# An antibody Fv against a Roseomonas mucosa mechanosensitive ion channel

The target is a mechanosensitive ion channel from Roseomonas mucosa.

Target sequence: MVEGPSLWSVLAETGAVDPAQPREQVRRVVLATGRDGCVAVLALGEIAPDFAGRPVLLALRMDGQALDPAALRLAVPGEVRGGRSVRDLARLEVLAPGEEPLPVPPGNAERH

Starting Fv, numbered sequentially along each chain: VH: EVQLQQSGPVLVKPGASVKISCKASGYTSTDYYMHWVRQSNGKSLEWIGRIYPSDDDISYKHNFKDKASLTVDKSSSTAYMELHSLTSEDSAVYYCARFGSGYWGQGTTLTVSS VL: QAVVTQESALTTSPGETVTLTCRSSTGDVTDEFLVNWVQEKPDHLFTGLIAGTSNRLPGVPARFSGSLIGDKAALTITGAQTEDEAIYFCALQSNAVYVFGGGTKLTVL

Predicted complex (target, then binder):
């Protein structure tokens, strides 16, 4: 069992996305980078509630056990391969083609 | 256009409870945090807490844990804050806000007077 | 617990660059915090300017920017305008808990 805040809620809370502008949401992607250099890409429409609403999580607990806060994990459910479930998350970014990335601090999600 | 509309001013006696509402419009979803903040006598702001659409994701400032109860009605896009065991020290203007989008409600004045 | 401190008042002139700061009693304001900046204009008109330390919110003029400078969070207004006269609050978020500073009254003369 994976527990933690949704990726969407973190993006919306930090101002990296505008929940009131779905036309802007469909133009954007999320880049998730692990400390080992692994990069996963998600279209924002995959997780936005007005579109696919996929429950992608920043995992704080796994099987009832708290994870090390320095080892946050992106949990992307329902995929045959696990390559988008980034471990040791170091950076989140939101961007559209031709725009500078908006940094999204993962925040202090431990207490959610 | 996005708007956070709060319920009207409230005058109550000490010991009462009140429930303040905050209706969101201009959004199609409630999947974001709603924050509650108060300002006493036009002074600094005090953060009370926040709630995500499920009641399981609620955070309170420590001194408000027994004072406030936050809920959300997803079907009406309305957030609620219930304040308990009111004293004159709770007299303030109470705001709902979405920090990540910058929208704040117009405020609800609460007066607790004997 | 943590006390968040801001300048009580600052004065600037139209066209000048002014920087408002936000510090924590518990130590440096690092990238482990999320910083919000909020503007209060007369009749309790609150508008968020910055979230996530540096992300300018929708409709906020480009002259507003948020950053970390030294051991503090900062709101910089590059080319201040007379309509920027207001009270500015910062809020620091740690462990899903927010603490507001006391606010800075900015006067533009």
């Amino acid at each position: 069992m994976v527990e933690g805040p949704s990726l969407w809620s973190v993006l919306a809370e930090t101002g990296a996305v505008d929940p009131a502008q779905p036309r802007e949401q469909v133009r954007r992607v999320v880049l998730a980078t692990g400390r080992d250099g692994c990069v996963a890409v998600l279209a924002l429409g995959e997780i936005a509630p007005d579109f696919a609403g996929r429950p992608v999580l920043l995992a704080l607990r796994m099987d009832g056990q708290a994870l090390d806060p320095a080892a946050l994990r992106l949990a992307v459910p329902g995929e045959v391969r696990g390559g988008r479930s980034v471990r040791d998350l170091a950076r989140l970014e939101v961007l559209a083609p031709g725009e500078e990335p908006l940094p999204v601090p993962p925040g202090n999600a431990e207490r959610h | 256009e996005v708007q956070l509309q709060q319920s009207g001013p409230v005058l109550v006696k000490p010991g009462a409870s009140v429930k303040i509402s905050c209706k969101a419009s201009g959004y199609t979803s409630t999947d974001y945090y709603m924050h509650w903040v108060r300002q006493s006598n036009g002074k600094s702001l005090e953060w009370i807490g926040r709630i995500y659409p499920s009641d399981d994701d609620i955070s309170y400032k420590h001194n408000f844990k027994d004072k406030a109860s936050l809920t959300v009605d997803k079907s009406s896009s309305t957030a609620y804050m219930e304040l308990h065991s009111l004293t004159s020290e709770d007299s303030a203007v109470y705001y709902c806000a979405r920090f990540g989008s910058g929208y704040w409600g117009q405020g609800t004045t609460l007066t607790v007077s004997s | 617990q943590a006390v968040v401190t801001q300048e009580s008042a600052l004065t600037t002139s139209p066209g000048e660059t002014v920087t408002l700061t936000c510090r924590s009693s518990t130590g440096d304001v690092t990238d482990e915090f999320l910083v919000n900046w909020v503007q209060e204009k007369p009749d309790h008109l609150f508008t968020g300017l910055i979230a996530g330390t540096s992300n300018r919110l929708p409709g906020v003029p480009a002259r507003f920017s948020g950053s970390l400078i030294g051991d503090k969070a900062a709101l910089t207004i590059t080319g201040a305008q007379t309509e920027d006269e207001a009270i500015y609050f910062c809020a620091l978020q740690s462990n899903a808990v927010y603490v507001f500073g006391g606010g800075t009254k900015l006067t533009v003369l």

All structures and binding outcomes here are predicted, and none is measured.

## Heavy R50V

Predicted affinity with heavy R50V falls far below that of the starting design, our template until a mutant beats it. Heavy R50, in CDR-H2, forms a salt bridge with E13 on a target helix and a hydrogen bond to target H112. Valine has neither the reach nor the charge for these, which may be why the mutant finds no reliable pose.

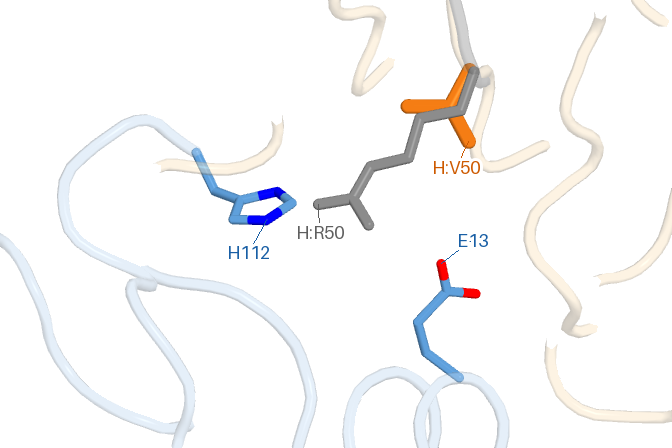
Heavy R50V overlaid on the template pose near target E13 and H112, with the old side chain gray, the new one orange and target residues blue. In every panel, a dashed line is a polar contact in that particular model; a bond that most other predictions lack is treated as absent in the text.

## Heavy D31E + heavy G100Y + light N95K

Heavy D31E + heavy G100Y + light N95K is predicted to be a major setback. In the template, heavy D31 makes a backbone hydrogen bond to target W8, heavy G100 in CDR-H3 grazes target A12 and E13, and light N95 rests against target R111. Tyrosine could crowd the helix and lysine could repel the arginine, but the mutant cannot be placed reliably, and no single change can be blamed.

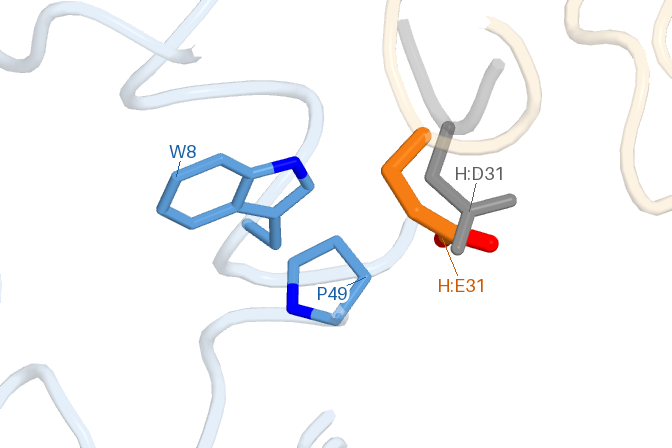
Heavy D31E overlaid on the template pose beside target W8 and P49.

## Heavy Y33L + heavy G100S + light D31R

The binder with heavy Y33L + heavy G100S + light D31R is modelled as a much weaker hit than the template, with no settled pose. Leucine removes the ring that lies against target S9 and E13, serine adds a side chain close to the helix, and arginine reverses a charge near target P105. Any of these might contribute.

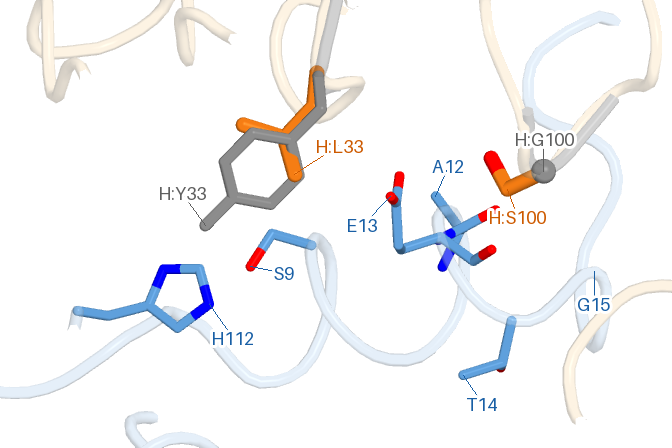
Heavy G100S and Y33L overlaid on the template pose near target S9, A12, E13 and G15.

## Heavy D31N

The computed binding outcome for heavy D31N, set against the template, is a wash, so aspartate stays. Asparagine keeps both the backbone hydrogen bond to target W8 and the contact with target P49. The negative charge at this CDR-H1 position appears dispensable.

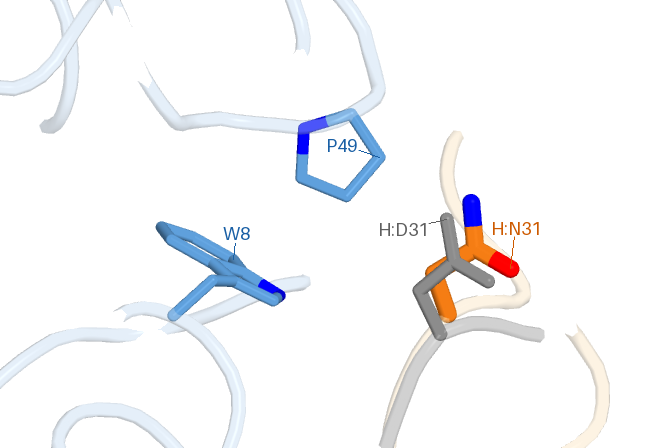
Heavy D31N beside target W8 and P49.

## Heavy D31P + heavy H35K + light N95S

With heavy D31P + heavy H35K + light N95S, predicted affinity is sharply diminished versus the template. Proline may distort the loop beside target W8, lysine may not reproduce the hydrogen bond from heavy H35 to target E13, and serine offers target R111 less surface. No dependable complex emerges to distinguish these possibilities.

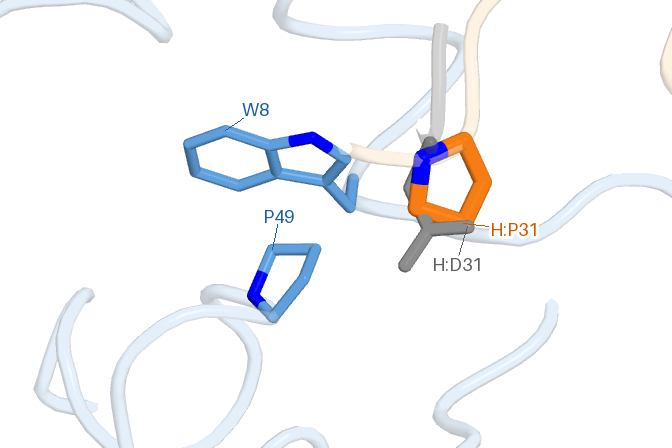
Heavy D31P beside target W8 and P49.

## Heavy R50E

Heavy R50E is expected to be a severe setback relative to the template. It puts an acid where arginine pairs with target E13, presumably turning attraction into repulsion, and the binding mode becomes uncertain.

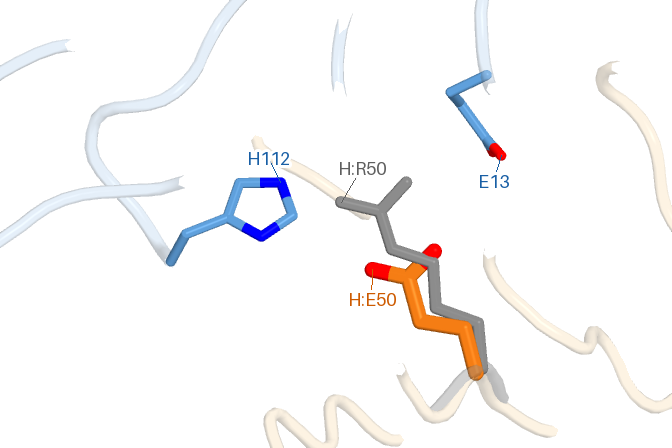
Heavy R50E overlaid on the template pose near target E13 and H112.

## Heavy Y27E + heavy G100L + light L34R

Heavy Y27E + heavy G100L + light L34R gives a far weaker predicted hit than the template. Heavy Y27 only brushes target P19, whereas light L34 in CDR-L1 sits against target T14 and P105. A long, charged arginine may fit poorly there, as may leucine in place of glycine beside the helix, though there is no trustworthy pose to check.

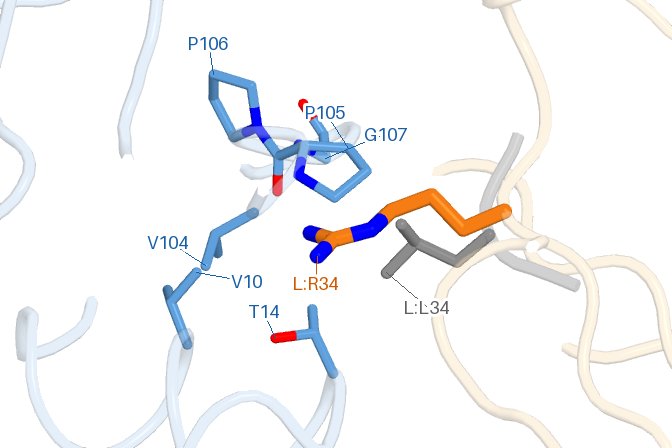
Light L34R overlaid on the template pose among target V10, T14 and V104 through G107.

## Heavy R50Q

Against the template, the modelled outcome for heavy R50Q is a large loss, again without a convincing pose. Glutamine can donate hydrogen bonds but cannot form a salt bridge with target E13. Since hydrophobic, acidic and neutral polar replacements all fare badly, this site seems to need arginine's charge, its reach, or both.

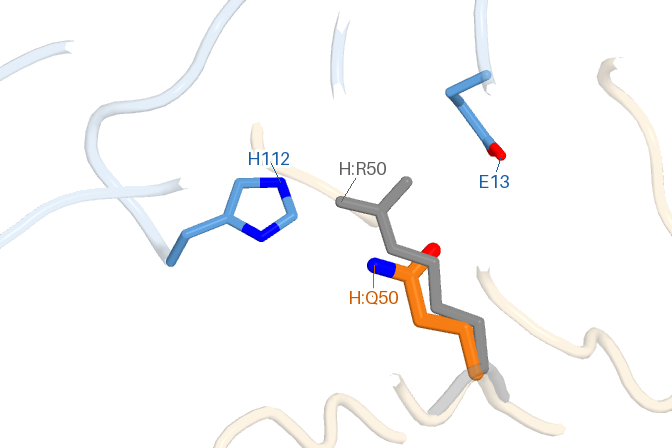
Heavy R50Q overlaid on the template pose near target E13 and H112.

## Light A96T

Light A96T lowers predicted affinity relative to the template. This CDR-L3 alanine only skims target N108 and H112, so its contacts hardly explain the loss or the mutant's uncertain placement. A branched side chain may disturb the loop's shape.

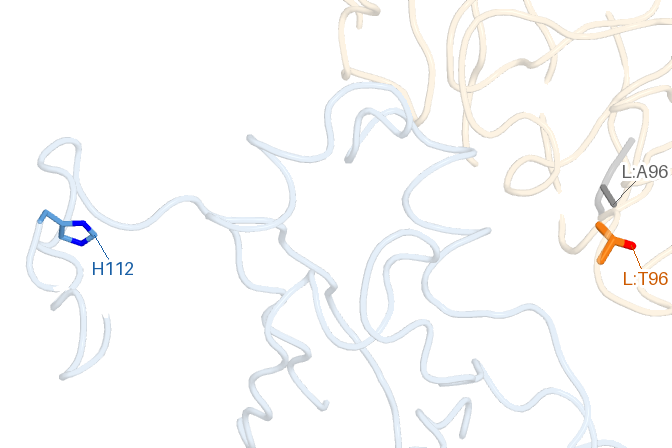
Light A96T beside target H112.

## Heavy D57G + light L57D + light A96L

Heavy D57G + light L57D + light A96L is computed to be a large setback, leaving the complex poorly defined. In the template, heavy D57 has no persistent target contact, light L57 just reaches target G15, and light A96 is peripheral. The result would fit a preference for a small residue at light 96, but the accompanying changes leave that open.

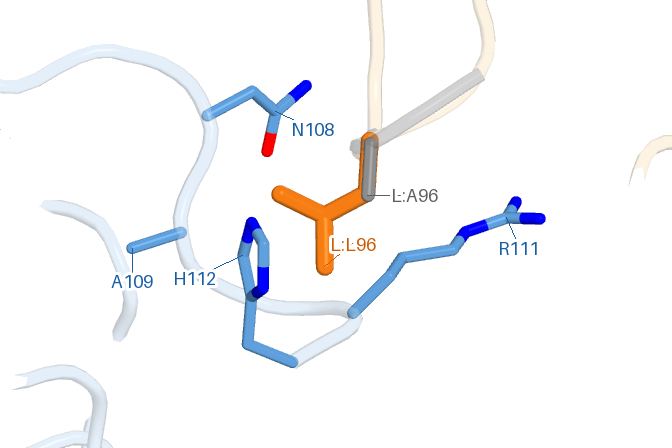
Light A96L overlaid on the template pose near target N108, A109, R111 and H112.

## Heavy D31S + light L34N + light N95Q

The binder with heavy D31S + light L34N + light N95Q is a far stronger predicted hit and becomes the template. Heavy S31 keeps the backbone hydrogen bond to target W8, and light N34 still lies against target T14. Light Q95 gives up target R111, instead contacting target N108 and pairing backbone to backbone with target G107.

The pose shifts as well. Heavy T28 loses its hydrogen bond to target D50, while light E32 gains a main-chain bond to target G107 and, with light F33, settles against target A109. Closer engagement of this target loop plausibly drives the gain, though no one change can take the credit.

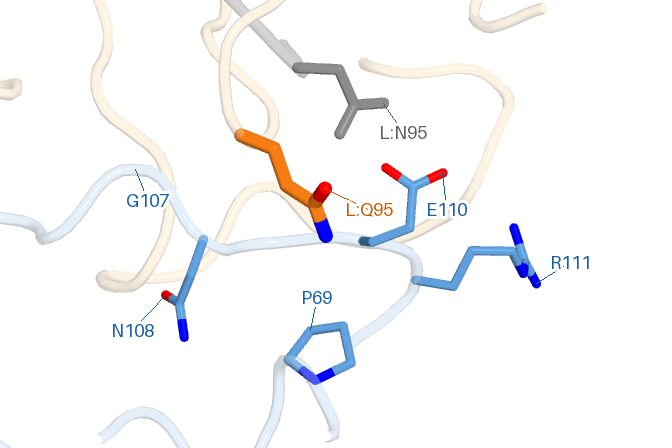
Light N95Q with target P69, G107, N108, E110 and R111.

## Light S94Y

Light S94Y is predicted to be an improvement on the new template and is carried forward. Serine's hydrogen bond to the backbone of target A109 gives way to tyrosine lying against target R111, whose long, cationic side chain suits an aromatic partner. Nearby, light Q95 gains a main-chain bond to target A109, light Q93 meets target G107, and light E32 meets target N108. The benefit may therefore be spread across both light-chain loops.

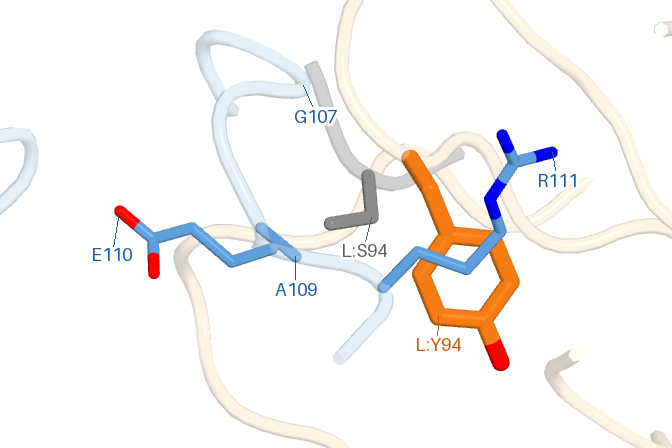
Light S94Y with target G107, A109, E110 and R111.

## Heavy G26D + heavy Y33F + light S54L

Predicted affinity improves with heavy G26D + heavy Y33F + light S54L, and this mutant becomes the template. Heavy D26, like the glycine, makes no lasting target contact. Heavy F33 still covers target S9 and E13, suggesting that the hydroxyl is unnecessary. Light L54 in CDR-L2 makes a nonpolar contact with target P103, which serine scarcely reaches.

Elsewhere, heavy S31 exchanges its backbone bond to target W8 for another hydrogen bond to that residue, and now lies against target P19 rather than P49. Heavy Y32 picks up target A12, and light N55 loses its bond to the target P103 backbone. Better packing may explain the gain, but the changes are not tested separately.

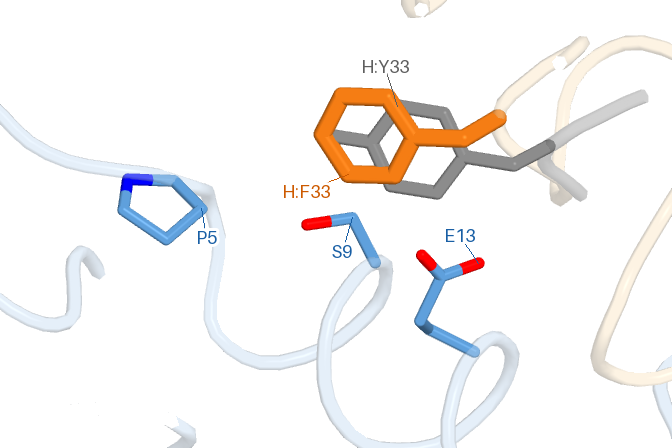
Heavy Y33F with target P5, S9 and E13.

## Light N34Y + light Y94H + light V97L

The computed outcome for light N34Y + light Y94H + light V97L is a large loss against the template. Light Y34 keeps target T14 but trades P105 for V10, and neither light H94 nor light L97 holds on to target R111. Light E32 and F33 lose their grip on target G107 and A109. Loosening this loop probably outweighs a new contact between light Q95 and target P69.

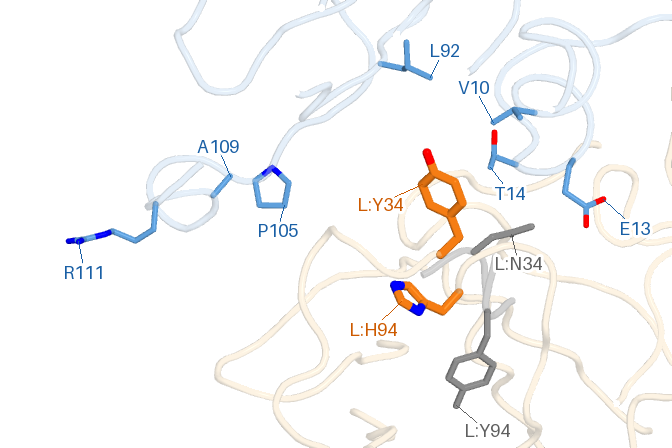
Light N34Y and Y94H near target V10, T14, P105, A109 and R111.

## Light N55F

Light N55F makes a much weaker modelled hit than the template. The CDR-L2 asparagine hydrogen-bonds to the backbone of target T14 at the helix end, tucked against target G15 and L102. Phenylalanine cannot make that side-chain bond and is probably too large, which could account for the lack of a clear pose.

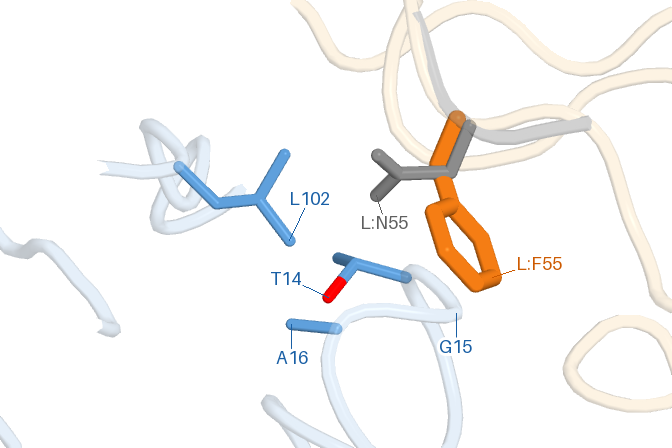
Light N55F overlaid on the template pose near target T14, G15, A16 and L102.

## Light A51V

With the template as the comparison, the predicted outcome for light A51V is a wash, and alanine is kept. Either residue at this framework position touches target T14. With valine, light G52 loses its main-chain bond to target T14, light L54 leaves target P103, and light N55 leaves target G15. The contacts do not explain why this costs so little.

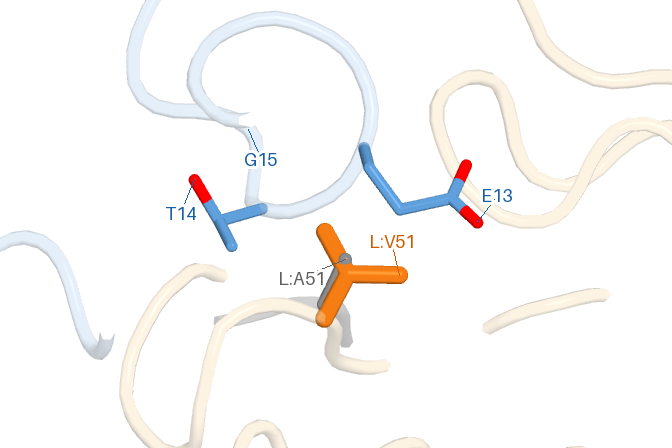
Light A51V beside target E13, T14 and G15.

## Light T26N + light A51H + light Q93F

Expected affinity drops steeply from the template with light T26N + light A51H + light Q93F, and no pose is well supported. Light T26 is marginal, near target E110 and H112, but light A51 and Q93 lie directly against target T14 and G107, respectively. A ring could overfill either site, even though light 51 tolerates valine.

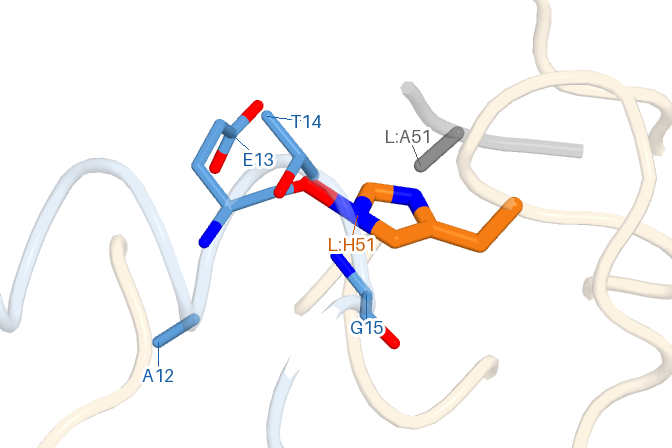
Light A51H beside target A12 through G15.

## Heavy Y32N + heavy F33V + light D31E

Heavy Y32N + heavy F33V + light D31E is predicted to be a serious setback from the template. Heavy Y32 lies on target A12 and P19, heavy F33 on target S9 and E13, and light D31 brushes target P105 and P106. None of their replacements holds a contact. The pose moves and heavy S31 lets go of target W8 and P19, suggesting that the rings help seat CDR-H1, although their effects are not isolated.

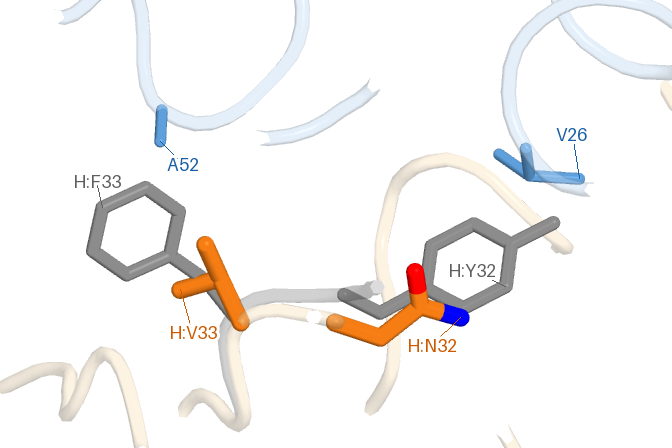
Heavy F33V and Y32N near target V26 and A52, with the template overlaid on the mutant's pose.

## The final design and what the predictions favor

The best design carries heavy G26D + D31S + Y33F and light L34N + S54L + S94Y + N95Q. It is predicted to bind far better than the start, with a confidently modelled interface.

Final sequence: VH: EVQLQQSGPVLVKPGASVKISCKASDYTSTSYFMHWVRQSNGKSLEWIGRIYPSDDDISYKHNFKDKASLTVDKSSSTAYMELHSLTSEDSAVYYCARFGSGYWGQGTTLTVSS VL: QAVVTQESALTTSPGETVTLTCRSSTGDVTDEFNVNWVQEKPDHLFTGLIAGTLNRLPGVPARFSGSLIGDKAALTITGAQTEDEAIYFCALQYQAVYVFGGGTKLTVL

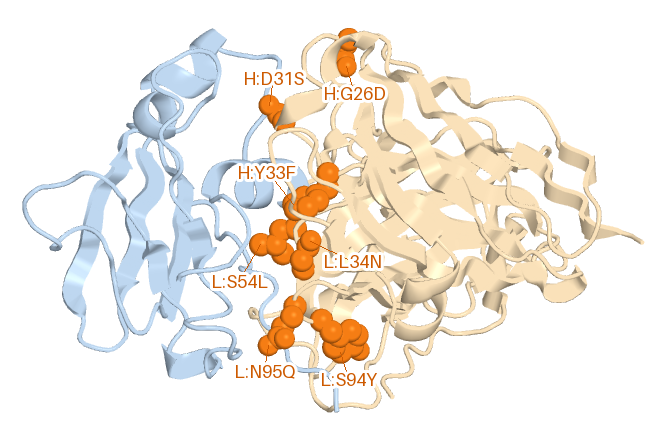
The final complex, with the target pale blue, the binder pale orange and side chains that differ from the start as orange spheres.

The predictions favor a polar setting for target E13: arginine at heavy 50, supported by hydrogen bonds from heavy H35 and light Y98. Aromatic rings at heavy 32, 33 and 52 line the same helix, and a small polar serine at heavy 31 meets target W8. At the helix end, target T14 suits alanine or valine at light 51 and a hydrogen-bonding asparagine at light 55.

Along the target loop from P103 to R111, the favored arrangement combines main-chain pairing by light E32 and Q95 with a hydrophobic leucine at light 54, a compact asparagine at light 34 and tyrosine at light 94. Of these, only the tyrosine is tested alone.

The predictions argue against replacing heavy R50, putting phenylalanine at light 55 or enlarging light A96. More tentatively, because the evidence comes from combined changes, they disfavor removing the CDR-H1 rings, adding a side chain at heavy G100, or placing bulky residues at light 34, 51 or 93.